Designing a nanobody against a syntaxin N-terminal domain-containing protein

How does a binder grip a helical surface where oily leucines lie among glutamines and acidic side chains? Covering the leucines shields them from water, but any polar neighbor covered along with them gives up water contacts and needs a new partner. This is the problem posed by a site on a syntaxin N-terminal domain-containing protein from Onchocercidae.

The target sequence, which may be one domain of the protein, is: MQNLNLAQLQVYQQDILKADIAVKNHIEGIRQQNFMSQKEIAQCTRDIKEQMAKLAHLINALEKFANKISFRNDRIELLTQVKEHRNELEKNRQMLRQAIFEFLKVMEEQSRNYLLQGGDDSQDIEFRNRRRRAENLKTQTLKVFFKYFFVFLLSKL

The starting nanobody (VHH) is: EVQLLESGGGLVQAGDSLRLSCAASGRTFFVQNEGWFRQAPGKEREFVAAIRIGVGNTYYADSVKGRFTISRDNAKNTVYLQMNSLKPEDTAIYYCAASTSASPSSIRRPEDYKYWGQGTQVTVSS

Co-folded model of the target and the binder:
């Protein structure tokens, strides 16, 4: 059991806060994008997941530091802050899930609009029926793809 | 176990500037947020400004944005509120407050602040 080292505590606290802010800013960057390719959103998601893993390591380091403190009141205060940081990290995970969900819905809509350009201006009823059936199949294919892409992006989160 | 002492209040004219100080003492190393709240006669205490210790992020009520600046001297454990372009509606008792919460959602809420000073009067005449 150790006495409280204030300099080391301040480094842990500052590093955690800086990392949390960086994660939040990166996630907000997704919400403000009008367009990203599939490769771009995948790389962005990987980068944010790496940032969150580093944040989790910093929080774990603060917990280890707190558990070595001999004075109970100081230890309890630091462990309370650890719990608050873990709650905030979980909020970051949910924010990422929501940002990705919203972005992929926009990507799906843009992809559907591109595939369905040209409209249905034929007077031939049979031609229009075949076109509508093809459009329905393309729409369902996009829906399935973006559903699996969402799961892929958020794997191991 | 944290004591907060405000200073710098007074009577000034509209358009004047004033700087409030809040000196913190005691077991301050757990403090994560420091802020200023104010209470005019007959009104509820309202948020003015706050600073997140360590990272230095600042937060302001809309009514004071661009006129007030919060800052912190880490060596002195002292938070400052620079109040420029003062208006009669800024007249209030100004309270310094401190919070140990690590959550960003608690920064603007007076109920989330554990420690409070006794307040300093700011009066802005026409």
């Amino acid at each position: 059991m150790q006495n409280l080292n204030l300099a080391q505590l301040q480094v842990y606290q500052q590093d955690i806060l800086k990392a949390d802010i960086a994660v939040k800013n990166h996630i907000e960057g997704i919400r403000q994008q009008n367009f990203m390719s599939q490769k771009e959103i995948a790389q962005c998601t990987r980068d944010i997941k790496e940032q969150m893993a580093k944040l989790a390591h910093l929080i774990n380091a603060l917990e280890k530091f707190a558990n070595k403190i001999s004075f109970r009141n100081d230890r309890i205060e630091l462990l309370t802050q650890v719990k608050e940081h873990r709650n905030e990290l979980e909020k970051n995970r949910q924010m990422l899930r929501q940002a990705i969900f919203e972005f992929l819905k926009v990507m799906e809509e843009q992809s559907r609009n591109y595939l369905l350009q040209g409209g249905d201006d034929s007077q031939d009823i049979e031609f229009r029926n075949r076109r509508r059936r093809a459009e329905n199949l393309k729409t369902q294919t996009l829906k399935v793809f973006f559903k699996y892409f969402f799961v892929f992006l958020l794997s191991k989160l | 176990e944290v004591q907060l002492l405000e200073s710098g209040g007074g009577l000034v004219q509209a358009g004047d500037s004033l700087r409030l100080s809040c000196a913190a003492s005691g077991r301050t190393f757990f403090v994560q947020n420091e802020g200023w709240f104010r209470q005019a006669p007959g009104k509820e205490r309202e948020f003015v400004a706050a600073i997140r210790i360590g990272v230095g992020n600042t937060y302001y009520a809309d009514s004071v944005k661009g006129r007030f600046t919060i800052s912190r001297d880490n060596a002195k454990n002292t938070v400052y509120l620079q109040m420029n372009s003062l208006k009669p509606e800024d007249t209030a008792i100004y309270y310094c407050a401190a919070s140990t919460s690590a959550s960003p959602s608690s920064i603007r809420r007076p109920e989330d602040y554990k420690y409070w000073g006794q307040g300093t009067q700011v009066t802005v005449s026409s």

All structures and outcomes here come from computation, and none is a measurement. Residues are numbered sequentially along each chain, not by an antibody scheme. Every edit is in the binder's recognition loops, CDR1 to CDR3, and each mutant is made from and compared with the baseline, the best design so far.

Binder S103, in CDR3, only grazes target E88 and K91. Does S103R cost us anything in binding? No, predicted binding holds, and the baseline stays. The arginine lies against target E84 and forms a salt bridge with it, while binder V55 loses contact with target I21. An exposed charge pair may gain little over keeping both charges in water.

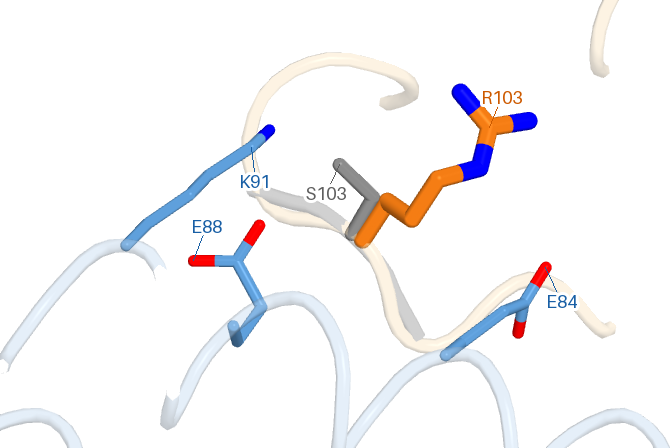
S103R near target E84, E88 and K91, with the old side chain gray, the new one orange and target residues blue. Here and below, any dashes link polar atoms that lie close in one sampled model; some don't hold up in repeat predictions, and the text doesn't count them.

Binder G54, in CDR2, has no side chain and hardly reaches target Q14. Can the G54L mutant out-bind the baseline? Yes, by a large predicted margin, and it becomes the new baseline. The leucine settles against target Q10, Q13 and L17, and its backbone hydrogen-bonds to Q14. It probably fills an empty space, covering both the target leucine and the carbon stems of the glutamines.

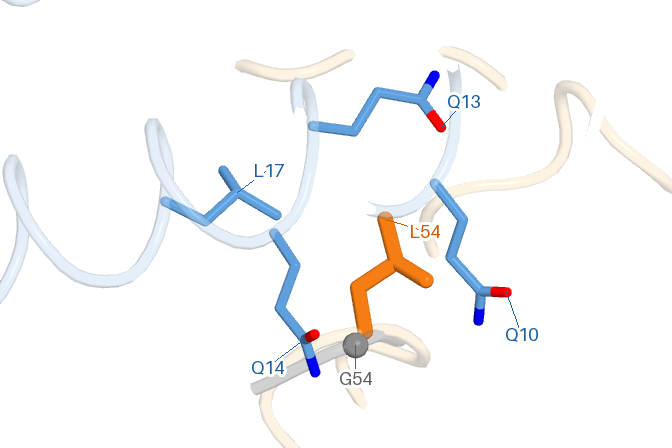
G54L with target Q10, Q13, Q14 and L17.

In CDR3, binder S101 hydrogen-bonds to target E84, while binder D112 has no lasting target contact. Does S101R+D112G sacrifice binding strength? No, predicted strength is preserved, though neither edit is kept. R101 rests against E84 without the hydrogen bond. Binder Q32 gains a hydrogen bond to target Q81 and binder A102 meets target Q81 and E84, but binder P104 leaves target E88. These gains and losses may cancel.

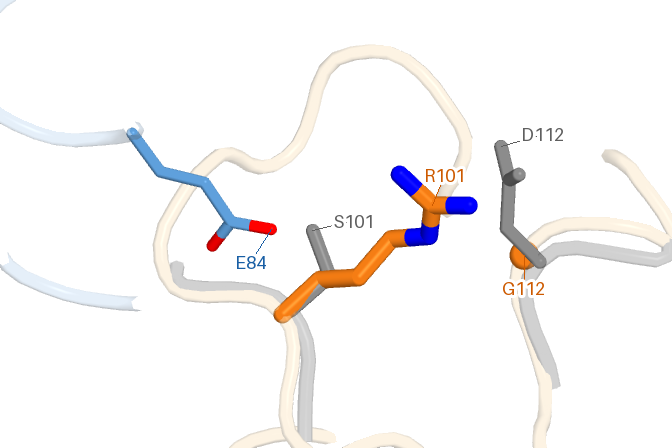
S101R+D112G with target E84.

Binder R27, in CDR1, forms a salt bridge with target D74, and binder S101 bonds to target E84. What does R27V+S101K do to the interaction? It loosens the modelled interaction and is set aside. V27 and K101 merely brush those acids. Binder F29 gains target L9, while binder A102 loses target H85. Giving up the polar links is a plausible cause, but the blame cannot be divided between the edits.

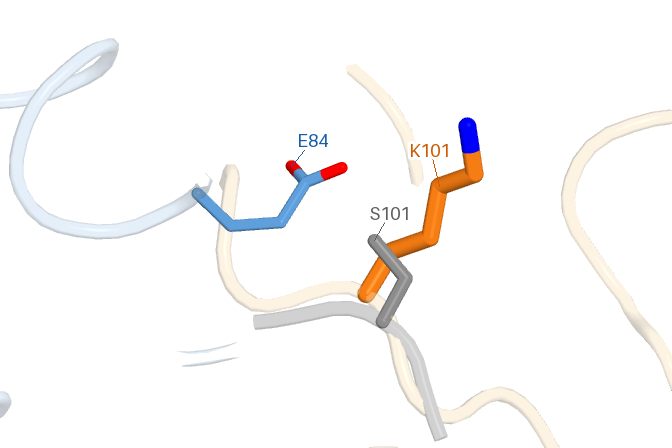
S101K with target E84.

Binder T100, in CDR3, rests on and hydrogen-bonds to target E77, and its backbone bonds to target Q81. In the computational model, does T100Y tighten or loosen the complex? Neither, so the baseline stands. The tyrosine touches E77 without either hydrogen bond. Binder K114 loses its salt bridge to E77 and binder A102 parts from target H85, while binder F30 reaches target L4. Nonpolar contact may offset the polar losses.

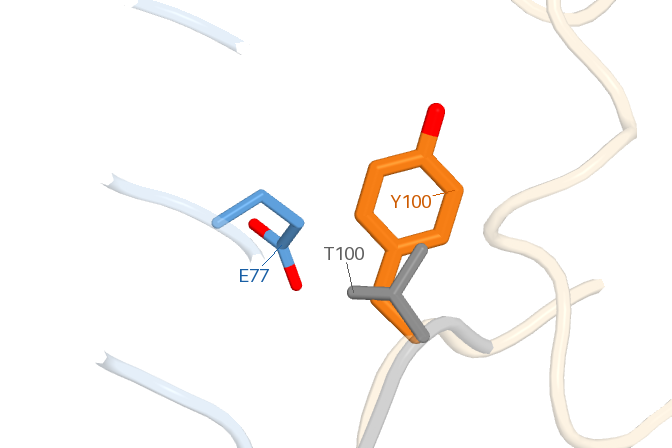
T100Y with target E77.

Binder K114, in CDR3, pairs its positive charge with target E77. Does K114D cost us anything in binding? Yes, the predicted loss is large, and lysine stays. The aspartate finds no stable target partner, and binder T100 loses its hold on target E77 and Q81. T100Y gives up the same salt bridge without a penalty, so the likelier trouble is a negative charge near E77 and the disturbance it brings to the loop.

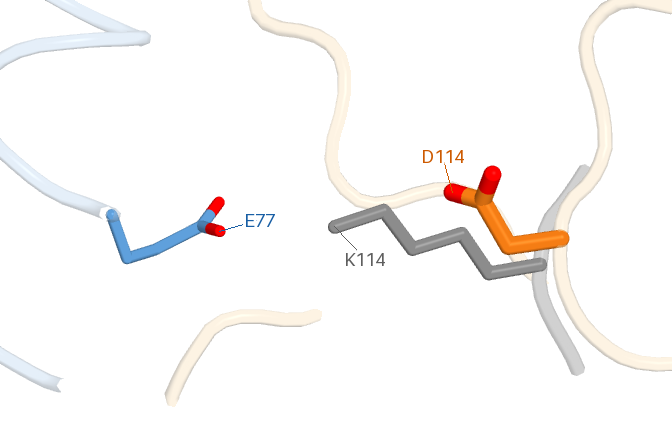
K114D with target E77.

In this baseline, binder S103 hydrogen-bonds to target E88. Can the S103G mutant out-bind the baseline? No, it is predicted to fall far short and is dropped. The glycine scarcely meets E88, and binder S101 loses its bond to target E84. Since arginine is tolerated here in the starting design, the cause may be less the missing hydroxyl than the flexibility glycine adds to CDR3.

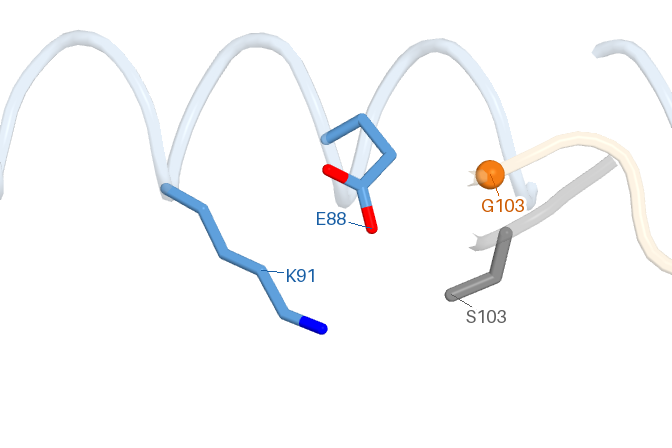
S103G with target E88 and K91.

Binder F30, in CDR1, lies against target L9, D74, E77 and L78. Does F30L sacrifice binding strength? No, predicted strength improves, and the edit joins G54L in the baseline. The leucine gives up L9, keeps the other contacts and makes a backbone hydrogen bond to target Q81. Binder F29 now reaches target L9, and binder A102 reaches Q81. The smaller hydrophobic side chain probably lets the loops seat more closely.

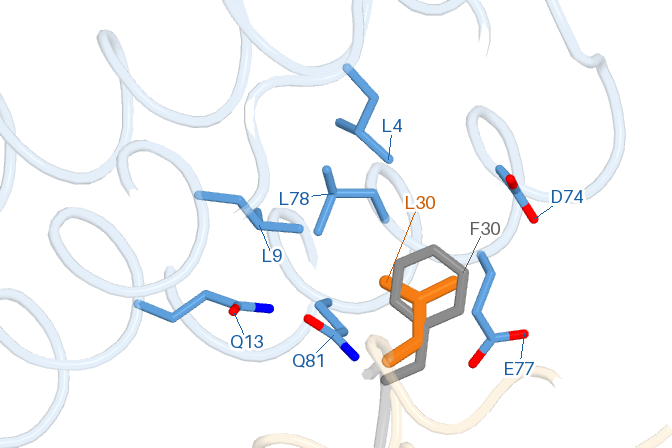
F30L with target L4, L9, Q13, D74, E77, L78 and Q81.

Binder S103 now only skims target E84 and E88. What does S103R do to the interaction in this setting? Nothing notable: the modelled interaction holds, and serine is kept. The arginine again lies along E84 and forms a salt bridge, while binder A102 loses target Q81. As before, the charge pair seems only to repay its costs.

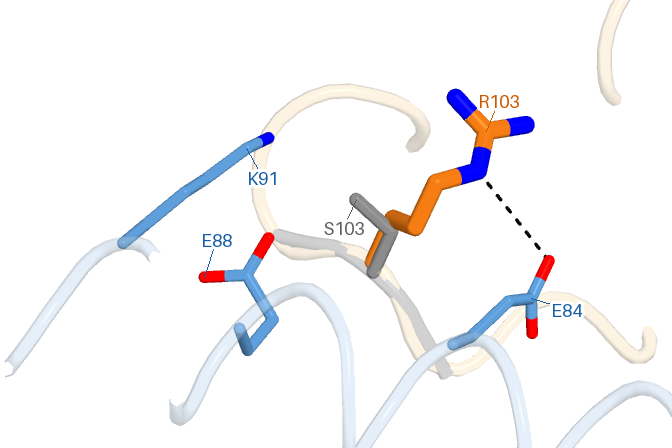
S103R with target E84, E88 and K91.

Binder L30 contacts target D74, E77 and L78 and bonds through its backbone to Q81, while binder S103 sits at the fringe of target E84 and E88. In the model, does L30F+S103L tighten or loosen the complex? It loosens it, and the baseline stays. L103 leans on both glutamates, but F30 lacks the Q81 bond. Binder F29 loses target L9, and binder A102 loses target Q81 and H85. This largely mirrors F30L, which suggests the returning ring is responsible, although S103L is not tested alone.

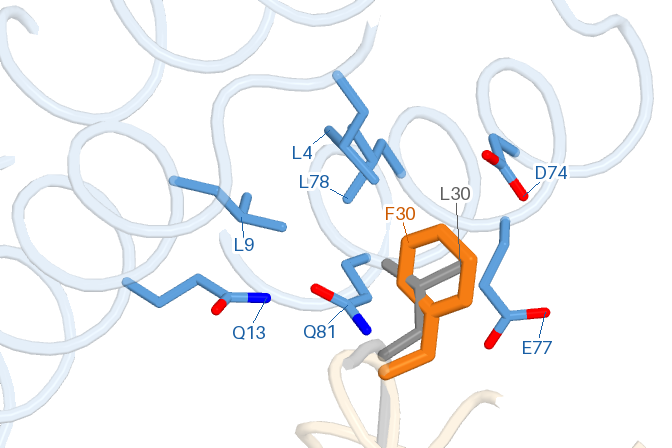
L30F with target L4, L9, Q13, D74, E77, L78 and Q81.

Binder F29, in CDR1, nestles among target L4, L6, L9 and D74. Does F29Y cost us anything in binding? No, computed binding holds, and the baseline is unchanged. The tyrosine keeps those contacts and adds a hydrogen bond to D74, while binder R27 comes against target F71. The ring probably does most of the work, with the hydroxyl only trading a bond to water for one to the target.

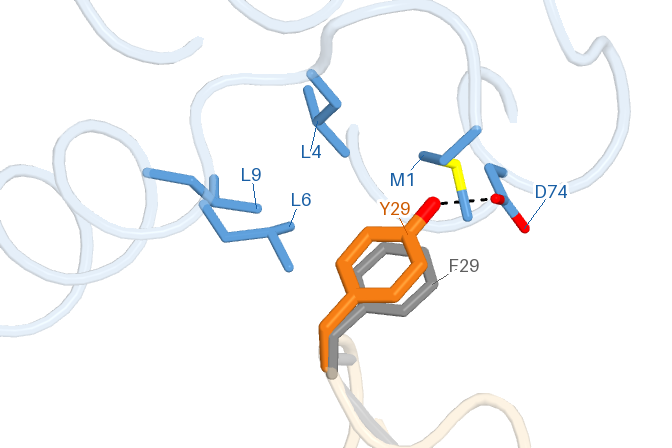
F29Y with target M1, L4, L6, L9 and D74.

Binder L54 covers target Q10, Q13, Q14 and L17, with a backbone hydrogen bond to Q14. Can the L54V mutant out-bind the baseline? No, it falls short in the prediction, so leucine remains. Valine touches only Q13 and Q14 and lacks the backbone bond, and binder F29 loses target L9. Hydrophobic character alone appears insufficient here, because the side chain also needs the length to span the patch.

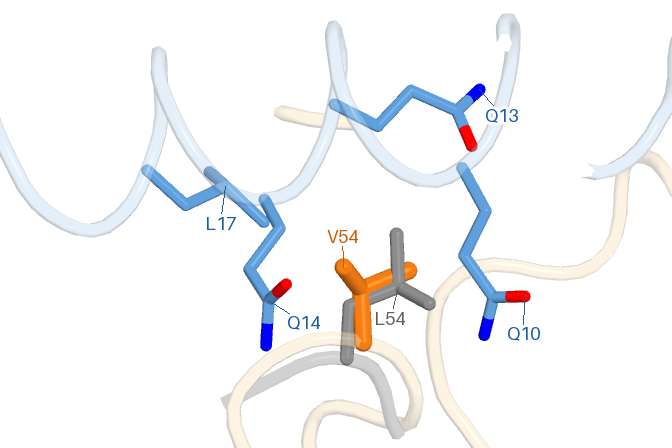
L54V with target Q10, Q13, Q14 and L17.

Binder Q32, in CDR1, rests on target Q81, and binder S103 lightly brushes target E84 and E88. Does Q32K+S103K sacrifice binding strength? Yes, predicted strength drops sharply, and both edits are discarded. K32 touches target Q13 and Q81, while binder K103 and A102 meet target E84. Neither lysine forms a salt bridge, but the contacts do not explain so large a loss. Since position 103 tolerates arginine, an unpaired charge at 32 is a reasonable but unproven suspect.

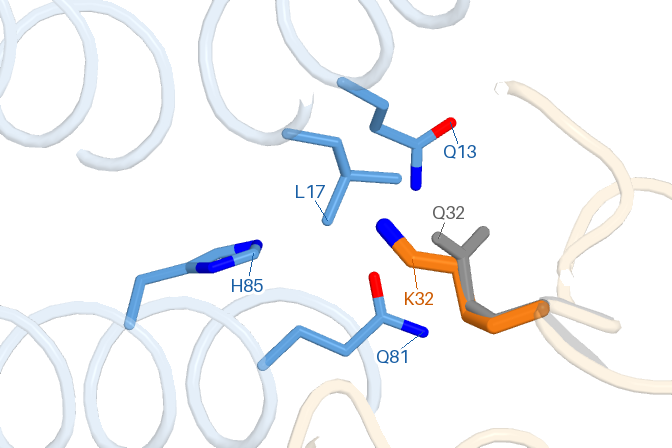
Q32K with target Q13, L17, Q81 and H85.

Binder F29 contacts target L4, L6, L9 and D74. Binder A102, in CDR3, touches target Q81 and H85 and bonds through its backbone to E84. What does F29Y+A102V do to the interaction? It tightens the predicted interaction, and both edits enter the baseline. Y29 adds its bond to D74, and V102 keeps alanine's contacts while also pressing against E84. Binder R27 gains target F71, and binder Q32 leaves Q81. F29Y alone ties with the same baseline, so the gain points to A102V, by itself or together with the tyrosine. Valine probably fills the space against the helix more fully.

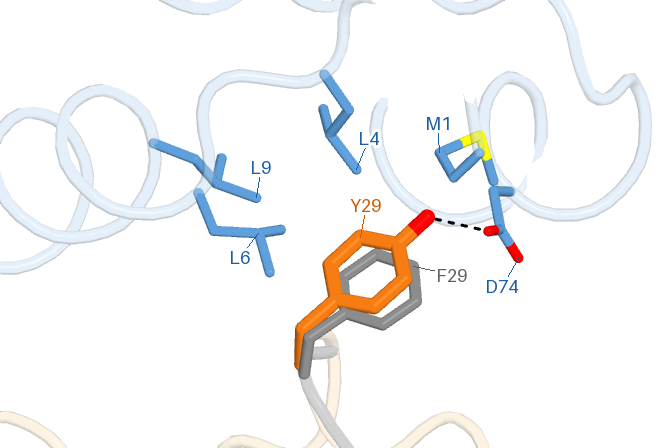
F29Y with target M1, L4, L6, L9 and D74.

Binder R27 now lies on target F71 and forms a salt bridge with target D74. In the model, does R27T tighten or loosen the complex? Neither, and arginine is retained. The threonine makes no persistent contact with the target, so the arginine's contacts appear dispensable here, perhaps because binder Y29 also offers D74 a polar partner.

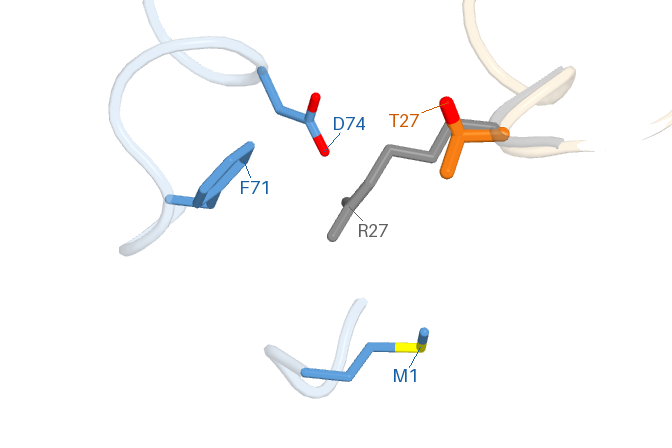
R27T with target M1, F71 and D74.

Binder Y29 sits among target L4, L6 and L9 and hydrogen-bonds to D74, while binder S103 bonds to target E88 in this baseline. Does Y29F+S103L cost us anything in binding? No, predicted binding holds, and the baseline stays. F29 touches L6, L9 and D74, and L103 lies against target E84 and E88. Both hydrogen bonds are gone, so either they contribute little or the leucine's contact makes up for them.

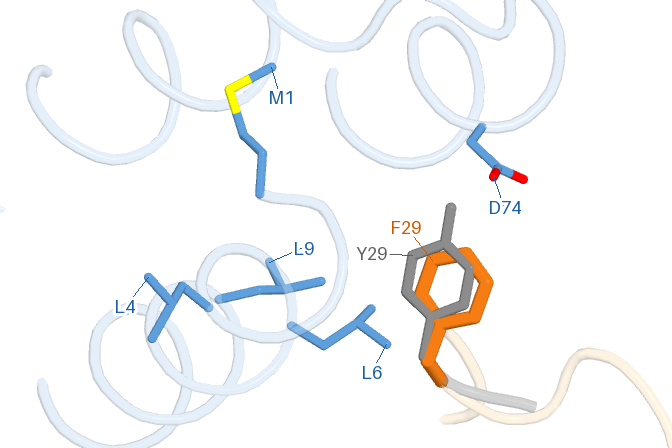
Y29F with target M1, L4, L6, L9 and D74.

Binder V102 fits against target Q81, E84 and H85, with a backbone bond to E84. Can the V102I mutant out-bind the baseline? No, the prediction is a tie, and valine stays. Isoleucine makes the same contacts, which suggests that its extra carbon is accommodated but finds nothing new to cover.

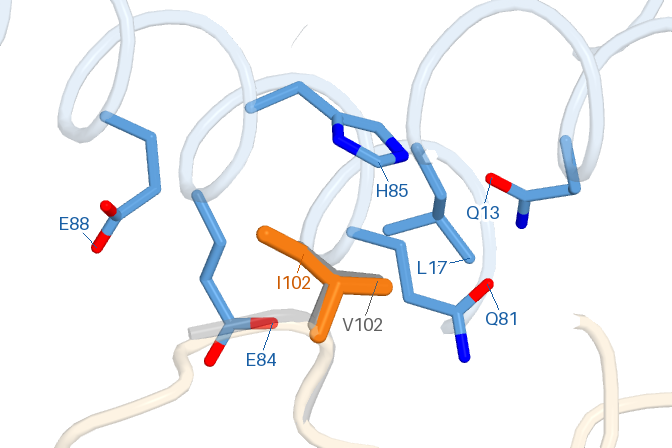
V102I with target Q13, L17, Q81, E84, H85 and E88.

Binder Y29 contacts target L4, L6 and L9 and bonds to D74, and binder P104, in CDR3, rests on target E88. Does Y29F+P104Q sacrifice binding strength? Yes, computed strength falls, and the mutant is set aside. F29 touches target M1, L4, L6 and D74 without the hydrogen bond, Q104 meets target K24 instead of E88, and binder L30 loses D74. Other mutants make the two rings at 29 look interchangeable, so losing proline's rigidity is the likelier cause, though that edit is not isolated.

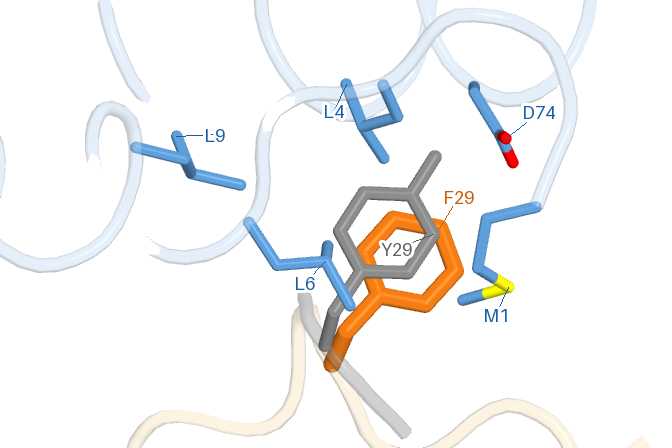
Y29F with target M1, L4, L6, L9 and D74.

Which design comes out best overall? It carries F29Y+F30L+G54L+A102V, has a confidently modelled interface and is predicted to bind far better than the start.

Its sequence is: EVQLLESGGGLVQAGDSLRLSCAASGRTYLVQNEGWFRQAPGKEREFVAAIRILVGNTYYADSVKGRFTISRDNAKNTVYLQMNSLKPEDTAIYYCAASTSVSPSSIRRPEDYKYWGQGTQVTVSS

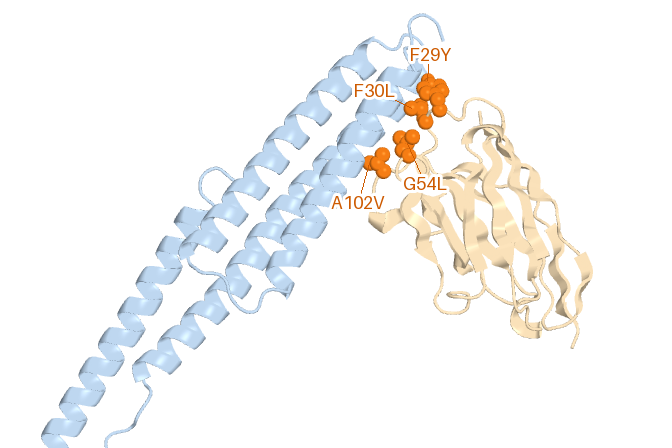
The whole final complex, with the target pale blue, the binder pale orange and side chains that differ from the start as orange spheres.

What does this target want from a binder? The predictions favor hydrophobic side chains sized to each patch. At binder position 54, leucine spans target Q10, Q13, Q14 and L17 better than glycine or valine. Binder 30 prefers leucine to phenylalanine against target D74, E77 and L78. Either phenylalanine or tyrosine at binder 29 covers the target leucines around L6, and valine or isoleucine at binder 102 suits target Q81, E84 and H85.

Around these, the predictions favor keeping binder K114 and T100 beside target E77, binder S101 beside target E84 and binder P104 against target E88, although 100 and 101 show some tolerance. They argue against an acid at binder 114, glycine at 103 and lysines at 32 and 103 together. An extra salt bridge or hydrogen bond brings no clear predicted benefit by itself, and the modelled gains come with a better nonpolar fit.